# Designing a nanobody against a Fido domain-containing protein

This site on a Fido domain-containing protein poses a mixed chemical problem. Its helices and loops place many arginines beside nonpolar side chains, so a binder must cover a greasy surface amid positive charges that are costly to strip of water.

Target sequence: MPEIIYPSVDELIETNRRVLREISVKRADRHRVLSRPKLEAATQKMRAEEGDLYDKAAVLLTELVRGHAFASGVRRTAYVATVSFLRTNDEHPSVAHDPRILTGIREGFYTVEETKDWLRGNAVRQFTRT

Starting nanobody (VHH): QVQLQESGGGLVQPGGSLRLSCIASGRISSIFLIGWFRQVPGKERTFVSGIDSILGITYYVNSVKGRFTISRDRAKNTVYLQMNSLKPEDTAVYYCAAFDDDEEDWYWGQGTQVTVSS

Predicted structure:
């Protein structure tokens, strides 16, 4: 049985650096780790999750969008880290039809099952702020 | 802050092809996803295809898989939608759309009409 390959805290930090470097043309935002302990807690919670790869991915995604461990690029870092985790473990998620879903996850609009459905490429209800 | 300019729409016969282009300008560094939606009169805009800015992963609604191909020229800040094997049900106004991660909202182009009719 192949072991699950988890991201390290340092890999999460490098992901944030790459996100900001790859797409920023003007450097008003900087790579800055606000809380390494929040990243450590996120990876520990992810490892402790007893469910399948998508349960673990949903934990990681949720902890990264809510934890605010980085000064900027939080949602994009959470997306890249989560998709990278799944792909490293031989899954090919089909996400990101509507990036506002990441904001809905941060705000607690979606259940864990809805978050997993989105990661699998299934339709989920539209996020609204009303 | 982001301007999107579409081109390439037109009238074609069923089975025909069109290539849509979308040139992005302005503050594009915060764009997370860019792609295409389409709208039939009286209906809401619906997702067709997209490409994310970081991983380059392409996305398609099921009804266009295998017929449409999205691609990006980073040097020209241009996104293309190659539409092959067009069907009458593909008739719609096609909008280029870009999601700005900083503003958490979409920017839209003006729309380009695609009509598939015998």
């Amino acid at each position: 049985m192949p072991e699950i390959i988890y991201p390290s805290v340092d890999e999460l930090i490098e992901t944030n650096r790459r996100v900001l470097r790859e797409i920023s043309v003007k450097r008003a935002d900087r790579h800055r780790v606000l809380s390494r302990p929040k990243l450590e807690a996120a990876t520990q919670k992810m490892r402790a999750e007893e469910g399948d790869l998508y349960d673990k991915a949903a934990v990681l995604l949720t902890e990264l969008v809510r934890g605010h461990a980085f000064a900027s690029g939080v949602r994009r870092t959470a997306y890249v880290a989560t998709v990278s985790f799944l792909r490293t473990n031989d899954e090919h998620p089909s996400v990101a039809h509507d990036p506002r879903i990441l904001t809905g996850i941060r705000e607690g609009f979606y259940t864990v099952e809805e978050t997993k459905d989105w990661l699998r490429g299934n339709a989920v209800r539209q996020f609204t702020r009303t | 802050q982001v301007q999107l300019q579409e081109s390439g729409g037109g009238l074609v016969q069923p089975g025909g092809s069109l290539r849509l282009s979308c040139i992005a300008s302005g503050r594009i560094s915060s764009i997370f996803l860019i792609g295409w939606f389409r709208q039939v009169p009286g209906k809401e805009r619906t997702f067709v295809s997209g490409i994310d800015s970081i991983l380059g992963i392409t996305y398609y609604v099921n009804s266009v898989k295998g017929r449409f191909t999205i691609s990006r020229d980073r040097a020209k800040n241009t996104v293309y939608l190659q539409m092959n094997s067009l069907k009458p049900e593909d008739t719609a106004v096609y909008y280029c759309a870009a999601f700005d991660d900083d503003e958490e909202d979409w920017y839209w182009g003006q729309g380009t009409q695609v009509t598939v009719s015998s």

All structures and effects here are computed predictions, with no experiment to confirm them. Residues are numbered sequentially along each chain, not by an antibody scheme. Each step makes replacements in the current lead, the best-ranked binder so far.

## Step 1. I57L and D101S

Binder I57, in CDR2, rests against target R87. D101, in CDR3, forms salt bridges with target R75 and R76 and a backbone hydrogen bond to R75.

The variant ranks far worse and is dropped. It has no reliable pose, but losing the charge at 101 seems a likelier cause than exchanging similar hydrophobes at 57.

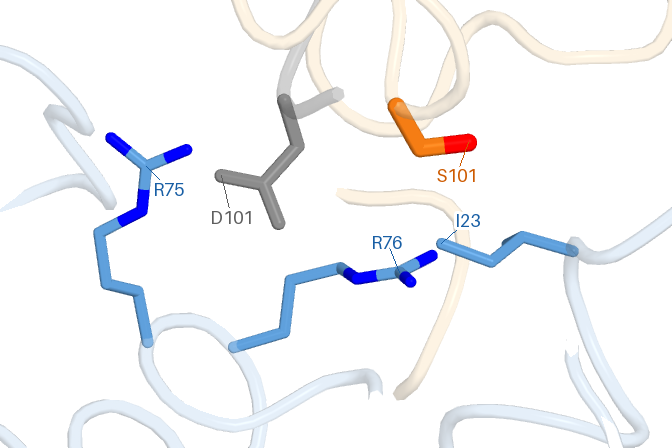
D101S near target I23, R75 and R76, with the old side chain gray, the new one orange and target residues blue. In every panel, a dashed line is a polar contact in that particular model; a bond that most other predictions lack is treated as absent in the text.

## Step 2. F32D and L55Q

F32, in CDR1, sits among target R76, Y79, P99 and L102, while L55, in CDR2, covers target V80 and V83.

The predicted effect is strongly negative, and the current lead stands. The binder's placement becomes uncertain. Both replacements offer polar groups to largely nonpolar surfaces, which probably cannot repay the cost of shedding water.

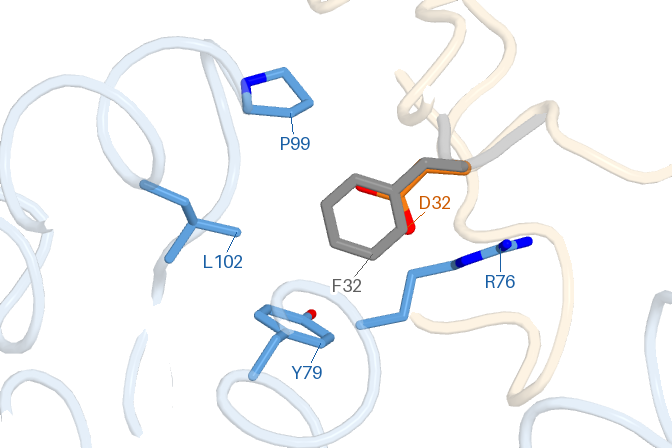
F32D, overlaid on the earlier pose, with target R76, Y79, P99 and L102.

## Step 3. S29N and D105S

S29 of CDR1 lies against target I23 and S24, and D105 of CDR3 pairs with target R100.

This design ranks worse and is set aside. Its contacts cannot be read with confidence, though the missing acid or the extra bulk at 29 could be responsible.

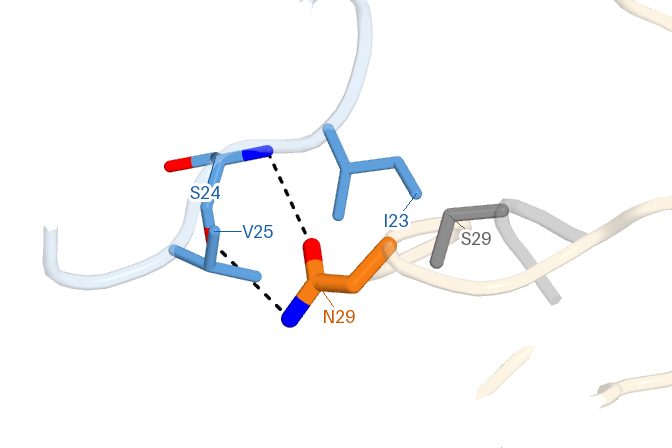
S29N beside target I23, S24 and V25.

## Step 4. D52I and F99Q

In CDR2, D52 hydrogen-bonds to target Y79. In CDR3, F99 leans on target P99 and R100.

The result ranks far below the current lead, and no dependable complex emerges. Glutamine may be a poor substitute for a ring lying against proline and arginine, and branched isoleucine may fit badly beside the tyrosine hydroxyl.

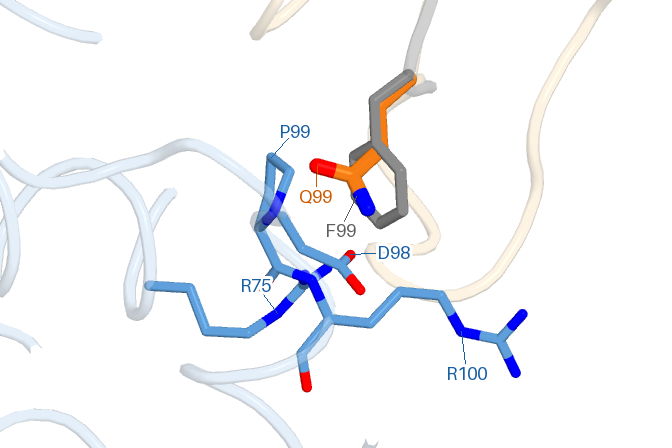
F99Q, superimposed on the earlier pose, with target R75, D98, P99 and R100.

## Step 5. Y59W and W106Q

Y59, in CDR2, hydrogen-bonds to target Y79 and touches V95 and A96. W106, in CDR3, only grazes the target stretch from H97 to R100.

The pair has a large negative predicted effect and is discarded. Without a trustworthy pose, the contacts do not explain why. One possibility is that W106 supports the shape of CDR3.

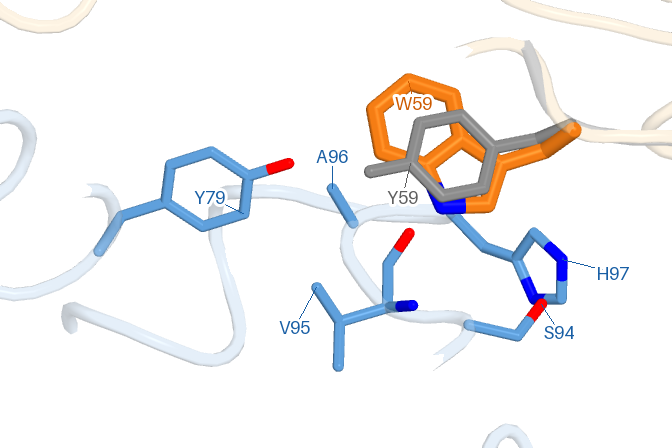
Y59W, placed on the earlier pose, with target Y79 and S94 through H97.

## Step 6. I57D and D101N

These replacements alter the binder's I57, which meets target R87, and D101, which pairs with target R75 and R76.

The design ranks far worse, leaving the current lead in place. Its pose is unresolved. Asparagine is close to aspartate in shape but neutral, so lost charge is a plausible cause, although the change at 57 may contribute.

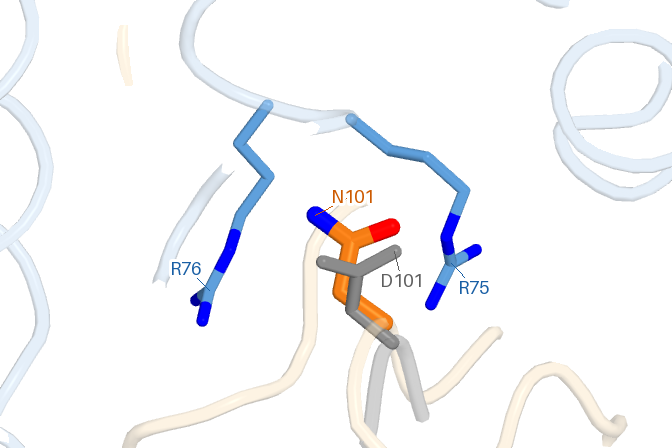
D101N, overlaid on the earlier pose, with target R75 and R76.

## Step 7. I57D and Y59F

Both positions lie in CDR2, where I57 contacts target R87 and Y59 reaches target Y79, V95 and A96.

The predicted effect is negative, so neither is kept, and the new contacts are uncertain. An acid near R87 looks attractive, but position 57 may suit the arginine's hydrocarbon stem more than its charged tip. The loss of the tyrosine hydroxyl cannot be judged separately.

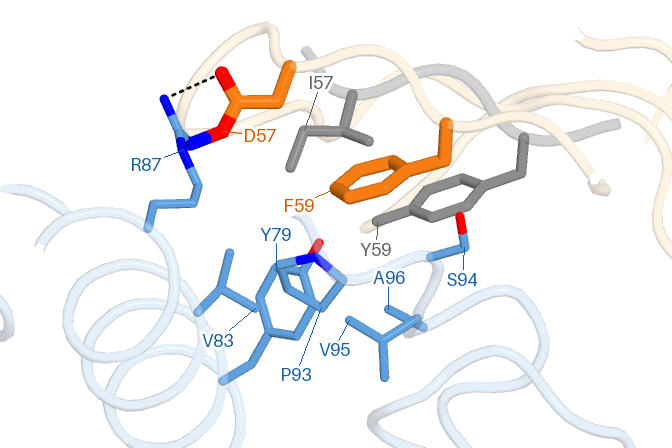
Y59F and I57D among target Y79, V83, R87 and P93 through A96.

## Step 8. D52E and E104D

D52 hydrogen-bonds to target Y79. E104, in CDR3, forms salt bridges with target R75, R106 and R129 and a hydrogen bond with T103.

The ranking is essentially unchanged, and the current lead stays. E52 only brushes target Y79 and V80, the shorter D104 retains just R75 and T103, and binder F32 loses touch with target L102. This suggests that the hydrogen bond at 52 and the other salt bridges at 104 are dispensable while both positions stay acidic.

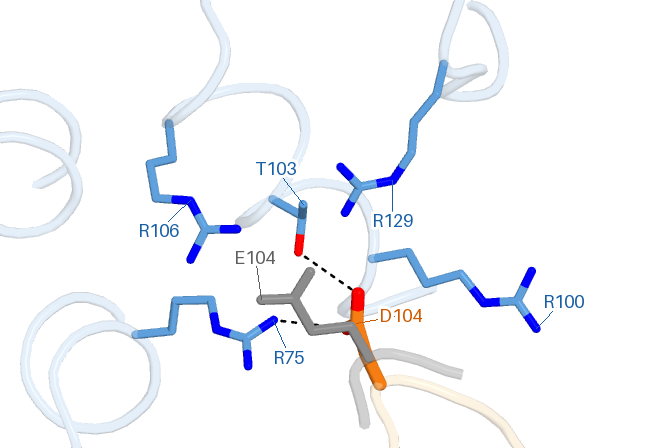
E104D with target R75, R100, T103, R106 and R129.

## Step 9. F32S and Y59R

Binder F32 nestles among target R76, Y79, P99 and L102, and Y59 lies by target Y79, V95 and A96.

With both rings gone, the variant ranks far worse and is dropped. No clear binding mode is predicted. Serine probably leaves a gap, and arginine brings positive charge to an already basic site.

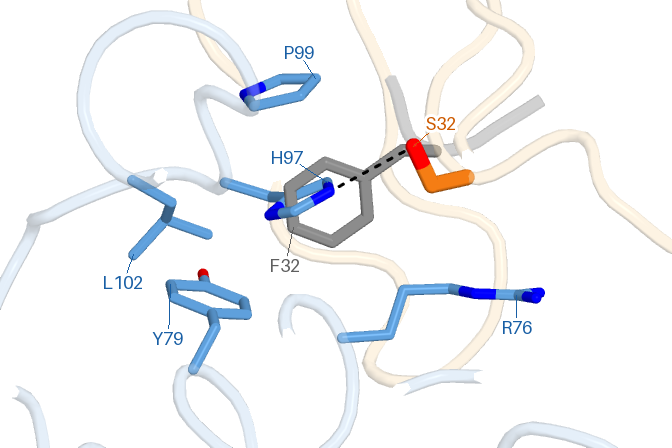
F32S with target R76, Y79, H97, P99 and L102.

## Step 10. I28Q and L33I

Within CDR1, I28 makes no lasting contact with the target, while L33 touches target H97.

This design ranks better and becomes the current lead. I33 reaches target P99 as well as H97, and binder D101 now lies against target R75. Q28 still has no steady partner. Isoleucine's branching may fit this surface more closely, although a polar residue at 28 could also help the loop.

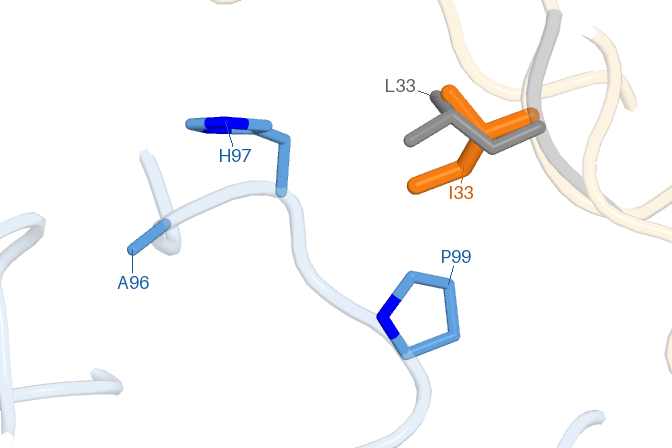
L33I next to target A96, H97 and P99.

## Step 11. F32L and E104L

F32 occupies the patch around target Y79 and P99. In the current lead, E104 lies along target R75 and pairs with its charge.

The predicted effect is strongly negative, and both replacements are discarded. The pose is too uncertain to interpret. Leucine lacks the broad flat face of phenylalanine and the charge of glutamate, and either loss could matter.

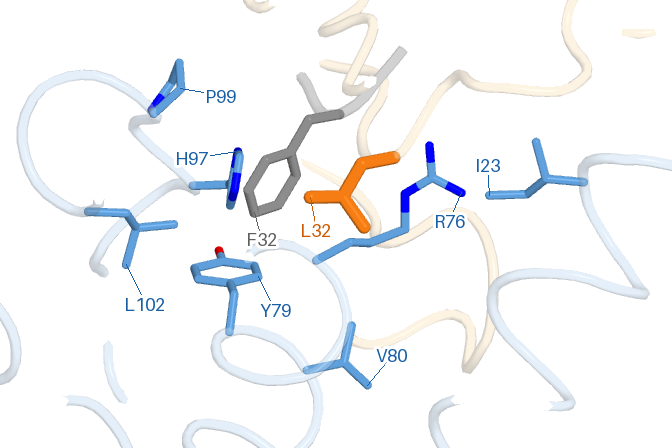
F32L amid target residues including R76, Y79, P99 and L102.

## Step 12. T58P and Y59W

T58, in CDR2, makes only glancing contact with target S94. Its neighbor Y59 hydrogen-bonds to target Y79 and now rests on V95 and H97.

Together they have a positive predicted effect and are carried forward. P58 gains a backbone hydrogen bond to target S94, while W59 spreads over S94, A96 and H97 without bonding to Y79. Proline may hold the backbone in a shape that suits this target loop. Y59W also appears in step 5, so its effect seems to depend on, or be outweighed by, other changes.

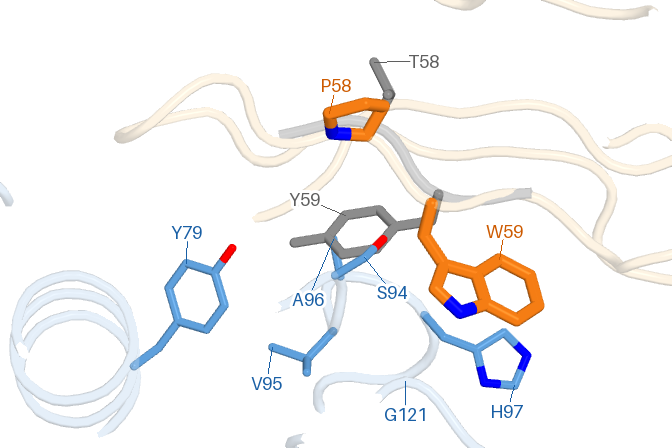
Y59W and T58P with target Y79, S94 through H97, and G121.

## Step 13. D101Q and E104M

In CDR3, D101 makes salt bridges with target R75 and R76, and E104 with target R75 and R129.

The variant ranks far worse and is not kept. Q101 still touches R75 and hydrogen-bonds to R76. M104 settles against target R100 and T103, with a backbone hydrogen bond to R100. Binder D102 also loses its salt bridge to R76, while binder R74 gains one to target E22. The new contacts apparently cannot replace the charge pairing of CDR3.

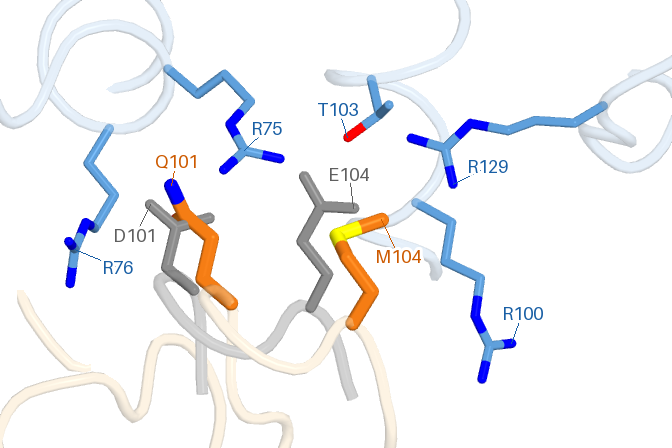
E104M and D101Q with target R75, R76, R100, T103 and R129.

## Step 14. I33L and L55D

Binder I33 contacts target H97 and P99, and L55 sits on target V80 and V83.

A large negative predicted effect leaves the current lead unchanged, and the variant cannot be placed reliably. Position 33 merely returns to its starting residue, so a charge against the valines is the likelier problem.

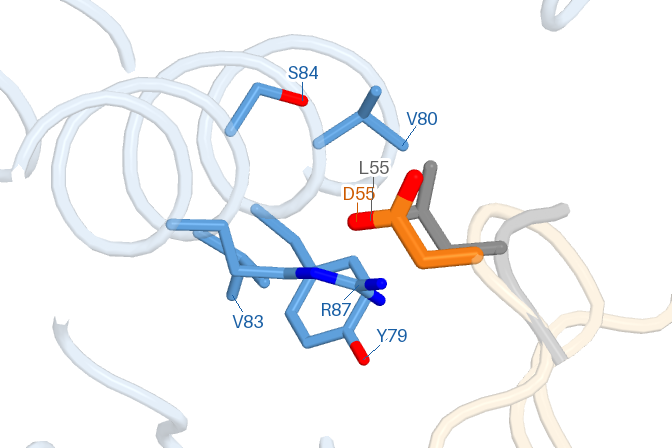
L55D, superimposed on the earlier pose, with target Y79, V80, V83, S84 and R87.

## Step 15. P58R and D101E

P58 has a backbone hydrogen bond to target S94, and D101 engages target R75 and R76.

This pair ranks far worse and is set aside, with no dependable pose to inspect. Glutamate keeps the charge but may overshoot the geometry at 101. Arginine at 58 could also loosen the backbone or repel the basic target.

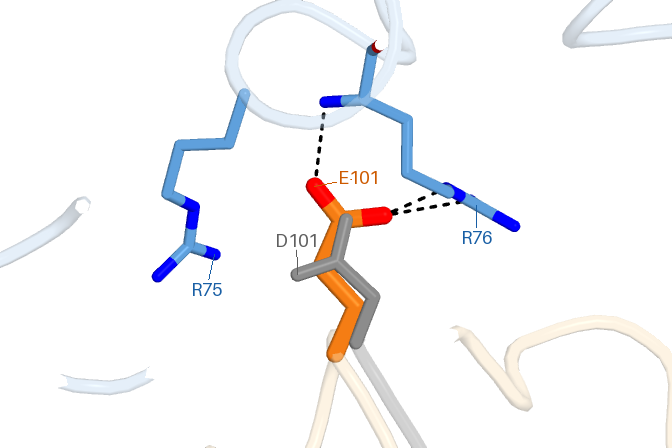
D101E beside target R75 and R76.

## Step 16. I57L and W59Y

In CDR2, I57 rests on target R87, and W59 covers target S94, A96 and H97.

The design ranks better, and both replacements are kept. L57 stays against R87, and Y59 touches target S94, V95, A96 and H97, although P58 loses its hydrogen bond to S94. A closer fit along the loop may explain the gain, but neither replacement is tested alone. The result also points to D101S as the main liability in step 1.

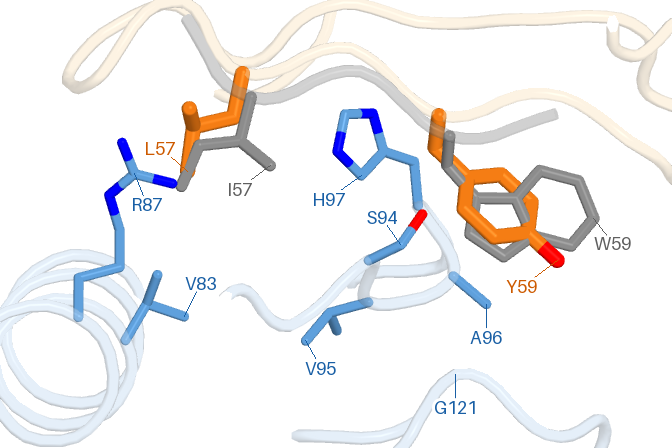
W59Y and I57L with target V83, R87, S94 through H97, and G121.

## What the target wants from a binder

The best design overall comes from step 16 and carries I28Q, L33I, I57L and T58P. It ranks far better than the start, and its interface is predicted with confidence.

Final sequence: QVQLQESGGGLVQPGGSLRLSCIASGRQSSIFIIGWFRQVPGKERTFVSGIDSILGLPYYVNSVKGRFTISRDRAKNTVYLQMNSLKPEDTAVYYCAAFDDDEEDWYWGQGTQVTVSS

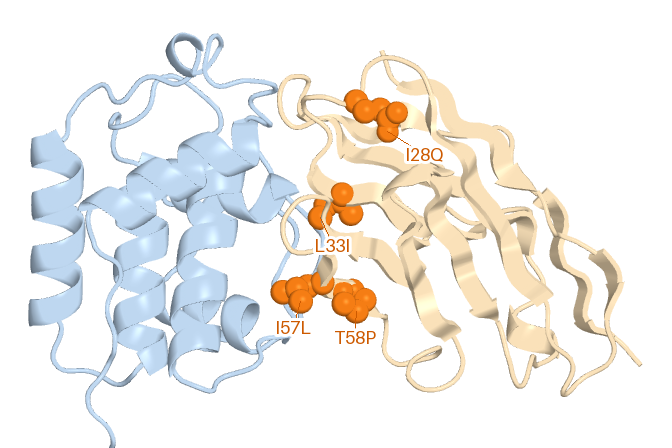
The final complex, with the target pale blue, the binder pale orange and side chains that differ from the start as orange spheres.

The predictions favor an acidic CDR3 facing the target's arginines: D101 with R75 and R76, D102 with R76, E104 with R75 and R129, and D105 with R100. Aspartate looks best at 101, since every variant that changes it ranks far worse, whereas 104 appears to accept either acid.

They also favor aromatic rings at binder 32, 59 and 99, and aliphatic side chains at 33, 55 and 57. F32 and I33 cover the area around target P99, with F99 alongside. I54 and L55 cover the target's valines, L57 meets R87, and Y59 follows the S94 to H97 loop.

Because the replacements come in pairs, these preferences are inferences. On that footing, the predictions argue against neutralizing the CDR3 acids, shrinking F32, putting polar groups at 55, 57 or 99, or adding arginine at 58 or 59. They favor modest adjustments of shape in CDR1 and CDR2 that leave the charge pairing and the nonpolar contacts intact.